# Minibinder variants against a YcgL domain protein

The binder covers a largely hydrophobic stretch of beta sheet, and an adjoining arginine-bearing loop, on the YcgL domain-containing protein CMD83_09455 from Gammaproteobacteria. All structures here are computer models, and every effect on binding is predicted from them rather than measured.

Target sequence: MSPIVCNVFKGNRKADTYLYVDKREGIARVPPELLGLMGELELALTFVLTPDRTLAREDPAVVVANIETTGYHLQLPPVDEQGQPDR

Starting minibinder, 91 residues: NIKRLVTDKRKIKRFALKYARAFFFEIFGYPSDSNVSMEVKGDRAIIDVDGDIWAGPLSAITVLEDEYGDFEIIFDAAGPELVKRNPLRNQ

Folding the sequences together gives this model.
């Protein structure tokens, strides 16, 4: 499995939402509707991603698969824990 | 324009610090407003993230710069390792 040089973007219209793409391809396969919802994109980070490397909030193998197959991976905001579980 | 590899360690540190907070947020789960500082000792970076001490090779940070001062920086996610936890942090 070859590593991906990954650009991570954030948009100014969606807090805590991050868009992962292959740096070479950029946002070419990101749906225009998604780009519109995110607003203006700002580069937050560029890093080398492999399926066996740890990410804090995402499964790296899933991120790699999404980027390769669909052209991007969308990281949504973490679930708010203010409401206690009903258990 | 053509970008060239930066080998000046002080410049590498300066550019790396611009994105280090985002790196530790995404890779290691630190808060998005963490305090991050870096010291370069030889070919290694010693990184303080909210009092946790991380260390890794400086070569895990690639900086490219063109003649106009535009740059790219690429982090290797496996670069730094945790050396010491801040005992004052609750987690």
């Amino acid at each position: 499995m070859s590593p991906i040089v990954c650009n991570v973007f954030k948009g100014n219209r969606k807090a805590d939402t991050y868009l992962y793409v292959d740096k070479r391809e950029g946002i070419a396969r990101v749906p225009p509707e998604l780009l519109g919802l995110m607003g203006e994109l700002e580069l937050a980070l560029t890093f080398v991603l492999t399926p066996d490397r740890t990410l804090a909030r995402e499964d790296p193998a899933v991120v790699v698969a999404n980027i390769e197959t669909t052209g991007y991976h969308l990281q949504l905001p973490p679930v708010d824990e203010q409401g206690q579980p009903d258990r | 324009n053509i970008k060239r590899l930066v080998t000046d360690k002080r410049k590498i540190k300066r550019f790396a610090l611009k994105y280090a907070r985002a790196f530790f947020f995404e890779i290691f789960g630190y808060p998005s407003d963490s305090n991050v500082s870096m010291e370069v000792k030889g070919d290694r970076a010693i990184i303080d993230v909210d009092g946790d001490i991380w260390a890794g090779p400086l070569s895990a940070i690639t900086v490219l710069e063109d003649e106009y001062g535009d740059f790219e920086i690429i982090f290797d996610a496996a670069g730094p390792e945790l050396v010491k936890r801040n005992p004052l942090r609750n987690q």

Binder helix 1 lies across target Tyr18, Tyr20, Ala44, Leu45 and Phe47 and reaches the target loop at Ala56 and Arg57. Binder strand 5 pairs with the target backbone at Thr46 and Val48. Each trial is compared with the working design, which is initially this starting sequence.

## 1. p.Phe75Tyr

With p.Phe75Tyr in strand 5, predicted affinity is far lower. Tyrosine keeps the packing on target Leu45 and the backbone bonds to target Thr46 and Val48, and also reaches target Phe47. These contacts do not explain the drop, although a hydroxyl may be costly to bury among hydrophobic side chains.

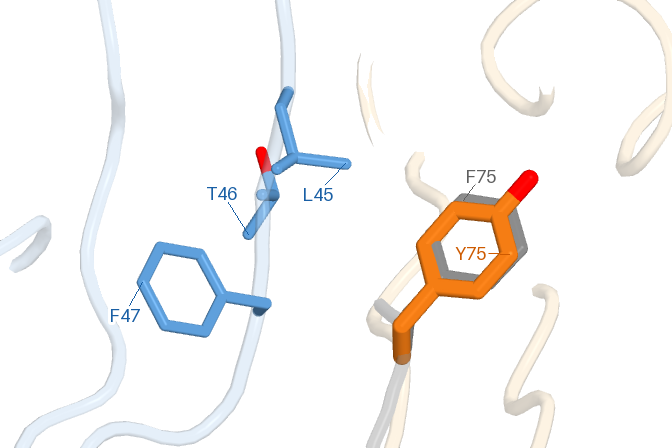
The p.Phe75Tyr site, with the old side chain in gray, the new one in orange, and target Leu45, Thr46 and Phe47 in blue. Only one of the repeated predictions is pictured each time, with dashes for its possible hydrogen bonds; only those that persist from model to model count as bonds in the text.

## 2. p.Phe23Tyr + p.Phe75Trp

The pair p.Phe23Tyr + p.Phe75Trp ranks better and becomes the working design. In helix 1, binder Tyr23 still rests on target Leu45 and adds a hydrogen bond to target Arg53. Binder Trp75 retains the strand pairing and spans target Leu45 and Phe47, while binder Ile74 loses touch with the latter. Either replacement could account for the gain.

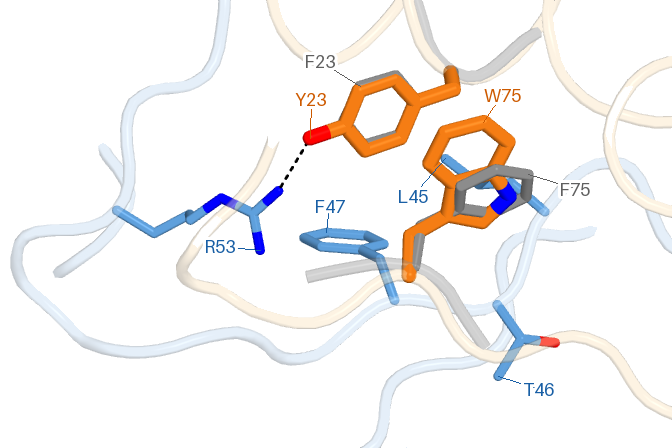
Replacements p.Phe23Tyr + p.Phe75Trp beside target Leu45, Thr46, Phe47 and Arg53.

## 3. p.Phe25Tyr + p.Ile74Ser

Combining p.Phe25Tyr + p.Ile74Ser gives much lower predicted affinity. Binder Tyr25, in helix 1, meets target Tyr18 and Arg57 as phenylalanine does. Binder Ser74 no longer reaches target Val5, and its neighbour Trp75 loses both packing on target Phe47 and a backbone bond to target Val48. A loosened strand 5 is plausible, but the tyrosine may contribute.

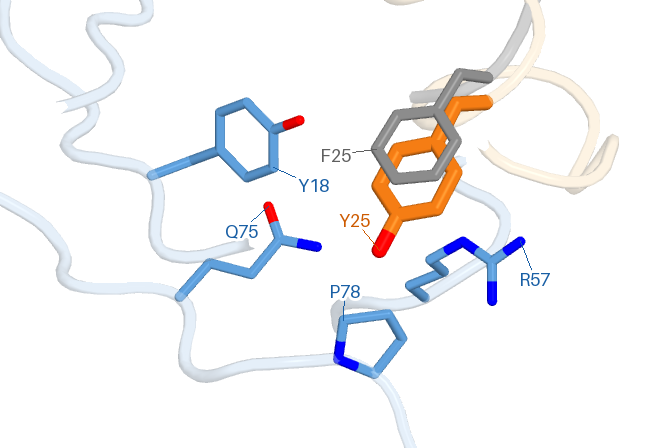
The p.Phe25Tyr site with target Tyr18, Arg57, Gln75 and Pro78.

## 4. p.Glu26Phe

Predicted affinity is far higher with p.Glu26Phe, which is carried forward. The helix 1 glutamate hydrogen-bonds to target Tyr20 and touches target Leu45. Phenylalanine gives up that hydrogen bond but nestles among target Val8, Tyr18, Ala44 and Leu45, preserving the backbone bond to target Ala56. This hydrophobic pocket probably suits a ring better than a carboxylate, which must shed water to enter.

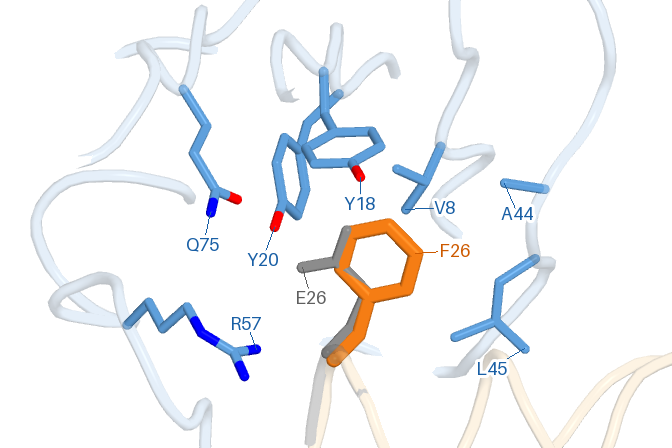
Replacement p.Glu26Phe among target Val8, Tyr18, Tyr20, Ala44 and Leu45.

## 5. p.Asp76Ile + p.Ala77Asn

In the loop after strand 5, p.Asp76Ile + p.Ala77Asn ranks far worse. Binder Ile76 lacks the aspartate's backbone bond to target Arg53 and only grazes the surface. Binder Asn77 stays against target Val48 and bonds to that arginine instead. So modest an exchange hardly explains the loss, though leaving isoleucine exposed may be unfavorable.

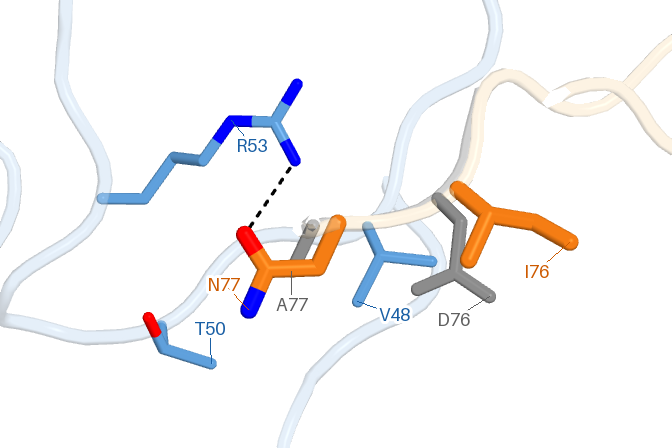
Replacements p.Asp76Ile + p.Ala77Asn near target Val48, Thr50 and Arg53.

## 6. p.Phe15Glu + p.Trp75Phe

The variant p.Phe15Glu + p.Trp75Phe has higher predicted affinity, and both replacements enter the working design. Binder position 15, in helix 1, makes no lasting target contact with either side chain. The restored binder Phe75 covers target Leu45 and Phe47 and pairs with the backbone just as tryptophan does. The smaller ring appears sufficient, but the contacts do not reveal which replacement helps.

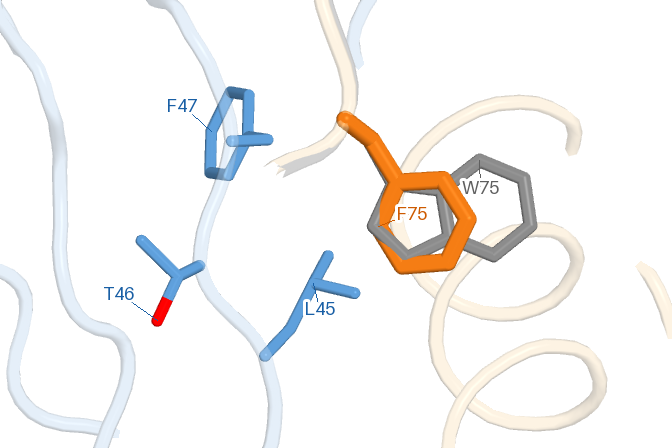
The p.Trp75Phe site with target Leu45, Thr46 and Phe47.

## 7. p.Ile73Phe + p.Phe75Ser

With p.Ile73Phe + p.Phe75Ser, the design ranks far worse. Binder position 73 only brushes target Thr46 before and after. Binder Ser75 maintains the backbone pairing but leaves target Leu45 and Phe47 without its ring, and binder Tyr19 slips off target Ala44. Lost hydrophobic packing is the likeliest cause.

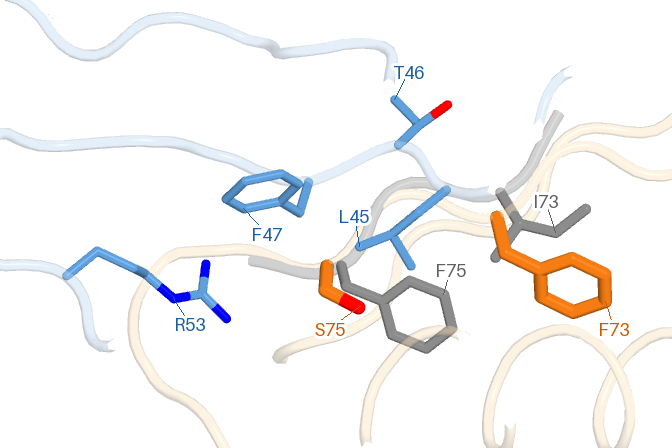
Replacements p.Ile73Phe + p.Phe75Ser alongside target Leu45, Thr46, Phe47 and Arg53.

## 8. p.Ile73Lys + p.Asp76Thr

Predicted affinity is lower for p.Ile73Lys + p.Asp76Thr. Binder Lys73, like isoleucine, scarcely meets target Thr46. Binder Thr76 trades a faint contact with target Val48 for a backbone bond to target Arg53. The contacts offer no clear explanation, though both replacements make the binder more positive, which may be unwelcome near the target's arginines.

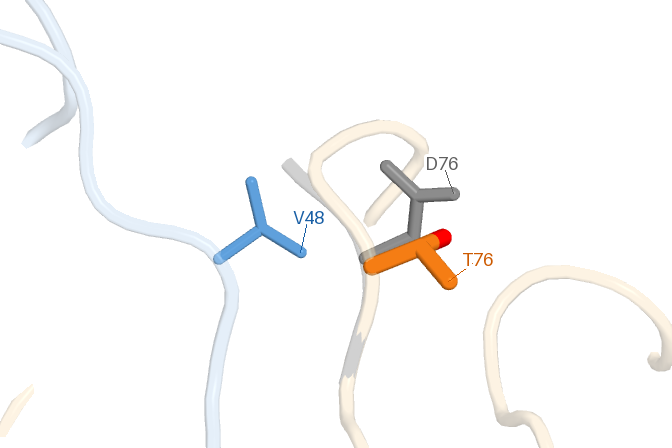
The p.Asp76Thr site next to target Val48.

## 9. p.Arg44Lys

The replacement p.Arg44Lys leaves the ranking about the same and is not kept. Neither side chain at this position in binder strand 2 steadily engages the target, and both carry a positive charge.

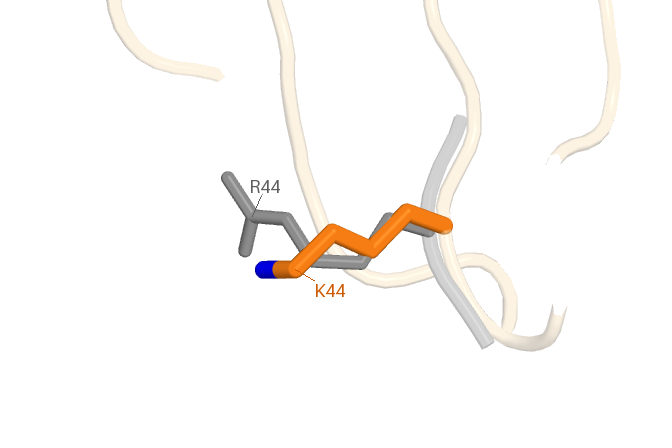
Replacement p.Arg44Lys, with no target residue near enough to draw.

## 10. p.Ile73Val + p.Ile74Val

Trimming strand 5 with p.Ile73Val + p.Ile74Val leaves predicted affinity essentially unchanged, so the isoleucines stay. Binder position 73 remains marginal, while binder Val74 holds on to target Thr46 but falls short of target Val5. That last contact seems dispensable, so its loss alone is unlikely to explain trial 3.

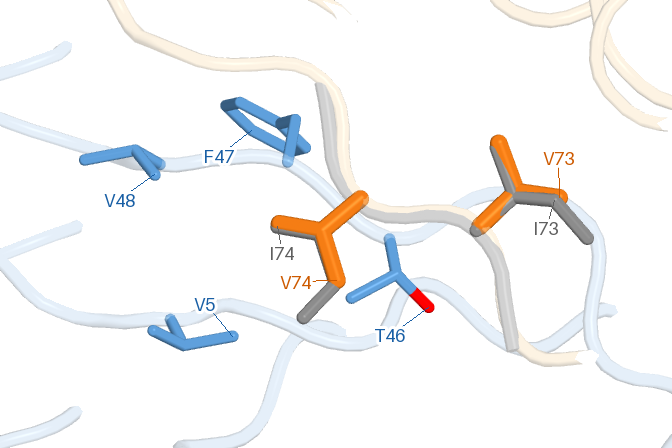
Replacements p.Ile73Val + p.Ile74Val with target Val5, Thr46, Phe47 and Val48.

## 11. p.Phe28Met + p.Ala77Gln

The pair p.Phe28Met + p.Ala77Gln ranks about level with the working design and is set aside. At the end of helix 1, either residue at binder position 28 just skims target Ala56. Binder Gln77 exchanges alanine's contacts with target Val48 and Arg53 for a hydrogen bond to target Thr50. Helix packing around target Leu45 shifts, and binder Ile27 loses its backbone bond to target Ala56. Gains and losses may cancel.

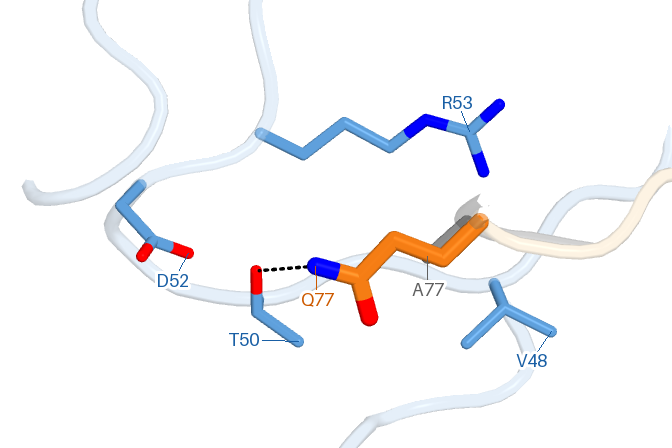
The p.Ala77Gln site near target Val48, Thr50, Asp52 and Arg53.

## 12. p.Phe25Tyr + p.Phe75Gly

Far lower predicted affinity follows p.Phe25Tyr + p.Phe75Gly. Binder Tyr25 retains the old contacts and adds a hydrogen bond to target Tyr18. Binder Gly75 still pairs with the target backbone but has no side chain to cover target Leu45 and Phe47, and it may make the strand more flexible. The missing ring fits trial 7, although p.Phe25Tyr also appears in the large loss of trial 3.

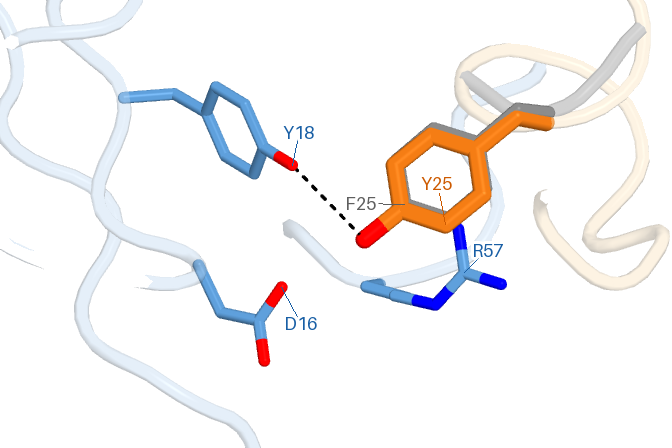
Replacement p.Phe25Tyr beside target Asp16, Tyr18 and Arg57.

## 13. p.Phe25Val + p.Glu72Ile

The variant p.Phe25Val + p.Glu72Ile ranks worse. Binder Val25 loses the ring's packing on target Tyr18 and Arg57, and backbone bonds from binder positions 25 and 29 to that arginine disappear. In strand 5, binder Ile72 cannot form glutamate's salt bridge with target Lys23. Either loss could matter.

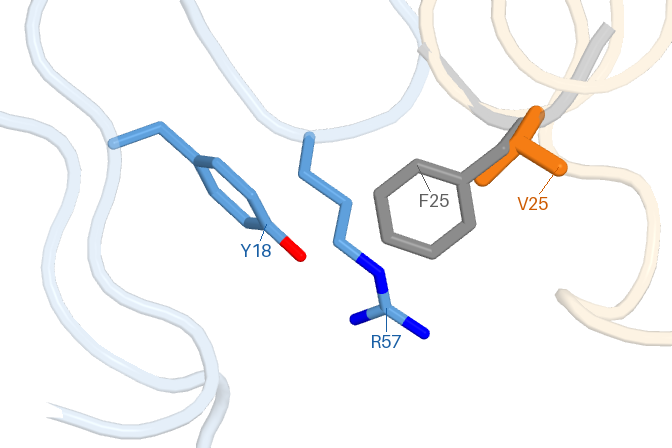
The p.Phe25Val site with target Tyr18 and Arg57.

## 14. p.Ile74Gln

Predicted affinity holds about steady with p.Ile74Gln, and the working design is unchanged. Glutamine lies against target Val5 and Thr46 as isoleucine does, and extends to target Val48. This strand position apparently accepts a polar side chain that can still pack along the surface.

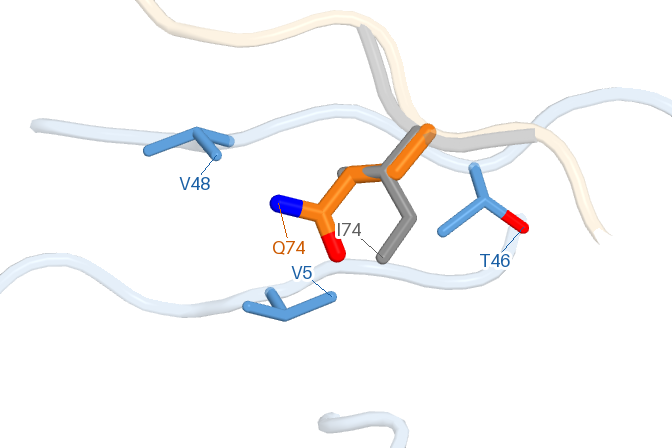
Replacement p.Ile74Gln with target Val5, Thr46 and Val48.

## 15. p.Ala22Ile + p.Ala77Leu

Adding bulk through p.Ala22Ile + p.Ala77Leu makes no clear difference to the ranking, and neither is retained. In helix 1, binder Ile22 settles on target Ala44, which alanine hardly reaches, but binder Phe26 loses that same contact. Binder Leu77 stays on target Val48 and swaps target Arg53 for Thr50. Packing seems mostly to be redistributed.

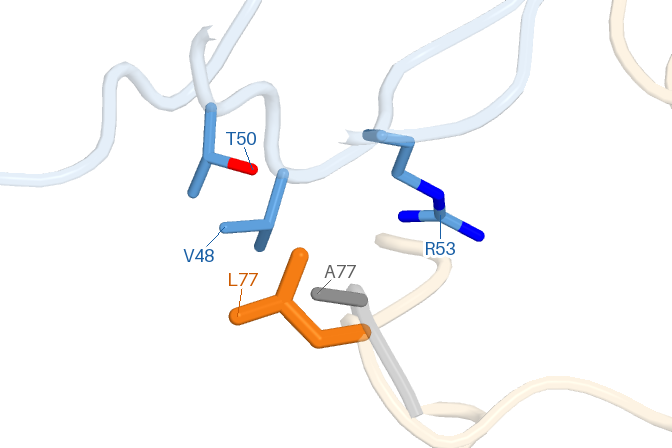
The p.Ala77Leu site beside target Val48, Thr50 and Arg53.

## 16. p.Phe26Asn + p.Glu72Arg

For p.Phe26Asn + p.Glu72Arg, predicted affinity is much lower. Binder Asn26 hydrogen-bonds to target Tyr20 and Gln75 but abandons target Val8, Ala44 and Leu45. Binder Arg72 puts a like charge beside target Lys23 in place of the salt bridge. Both plausibly hurt, and trial 4 also suggests that polar bonds are a poor substitute for filling the pocket.

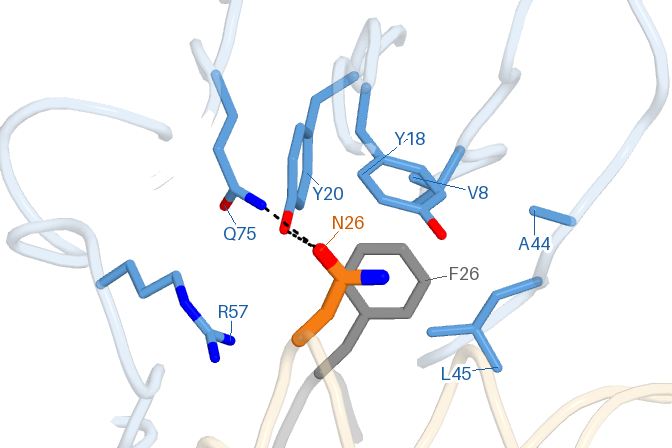
Replacement p.Phe26Asn among target Val8, Tyr18, Tyr20, Ala44, Leu45 and Gln75.

## 17. p.Asp76Ile + p.Ala77Tyr

The loop variant p.Asp76Ile + p.Ala77Tyr ranks worse. Binder Ile76 gains a backbone bond to target Arg53, but binder Tyr77 loses alanine's packing on target Val48 and Arg53. Binder Ile27 also loses its backbone bond to target Ala56. As in trials 5 and 8, removing the aspartate may contribute, though no trial isolates it.

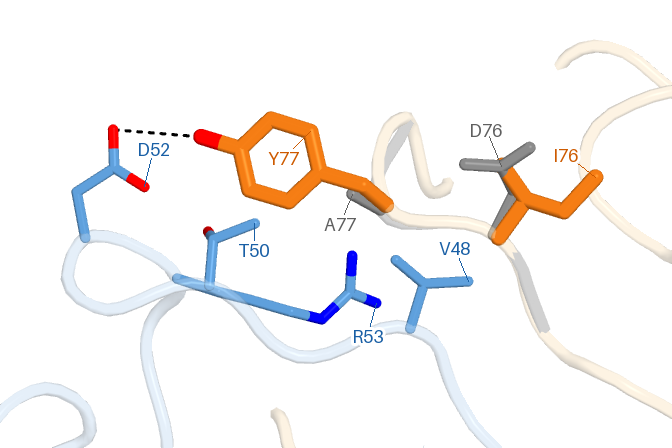
Replacements p.Asp76Ile + p.Ala77Tyr near target Val48, Thr50, Asp52 and Arg53.

## 18. p.Glu72Tyr + p.Phe75Leu

With p.Glu72Tyr + p.Phe75Leu, predicted affinity is far lower. Binder Tyr72 forfeits the salt bridge to target Lys23 and finds no stable partner. Binder Leu75 preserves the backbone pairing but, although hydrophobic, no longer packs against target Leu45 and Phe47. A flat ring's reach may be needed, though the lost charge could share the blame.

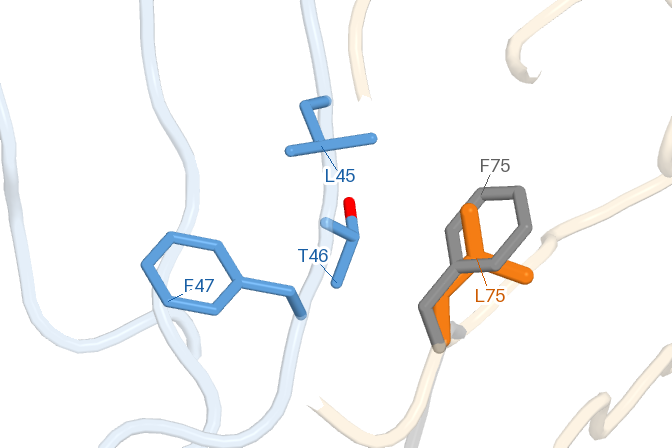
The p.Phe75Leu site with target Leu45, Thr46 and Phe47.

## The resulting design

The best of the series is the working design from trial 6, which differs from the start by p.Phe15Glu + p.Phe23Tyr + p.Glu26Phe. It ranks far better than the start, and its interface is predicted with confidence.

Final sequence: NIKRLVTDKRKIKREALKYARAYFFFIFGYPSDSNVSMEVKGDRAIIDVDGDIWAGPLSAITVLEDEYGDFEIIFDAAGPELVKRNPLRNQ

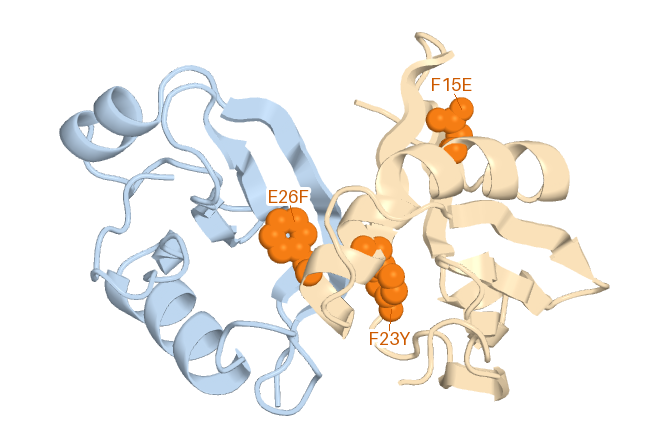
The whole final complex, with the target in pale blue, the binder in pale orange and side chains that differ from the start as orange spheres.

## What this target wants from a binder

The predictions favor aromatic packing from helix 1 and strand 5, supported by backbone bonds to target Thr46, Val48 and Ala56. The clearest preferences are phenylalanine at binder position 26, among target Val8, Tyr18, Ala44 and Leu45, and phenylalanine at binder position 75, over target Leu45 and Phe47, where tryptophan also appears acceptable.

Paired replacements give weaker support for binder Phe25 against target Tyr18 and Arg57, binder Glu72 opposite target Lys23, binder Tyr23 on target Leu45, and binder Asp76 near target Arg53. Binder Tyr19 and Ile27 add hydrophobic packing but are never varied. Binder positions 22, 28, 44, 73, 74 and 77 tolerate some replacements without a predicted gain.

The predictions argue against charged or small polar residues at binder position 26, and against tyrosine or a non-aromatic residue at binder position 75. More tentatively, they disfavor removing the binder's acids at 72 and 76. At the two main aromatic sites, they favor keeping hydrophobic packing over relying on hydrogen bonds.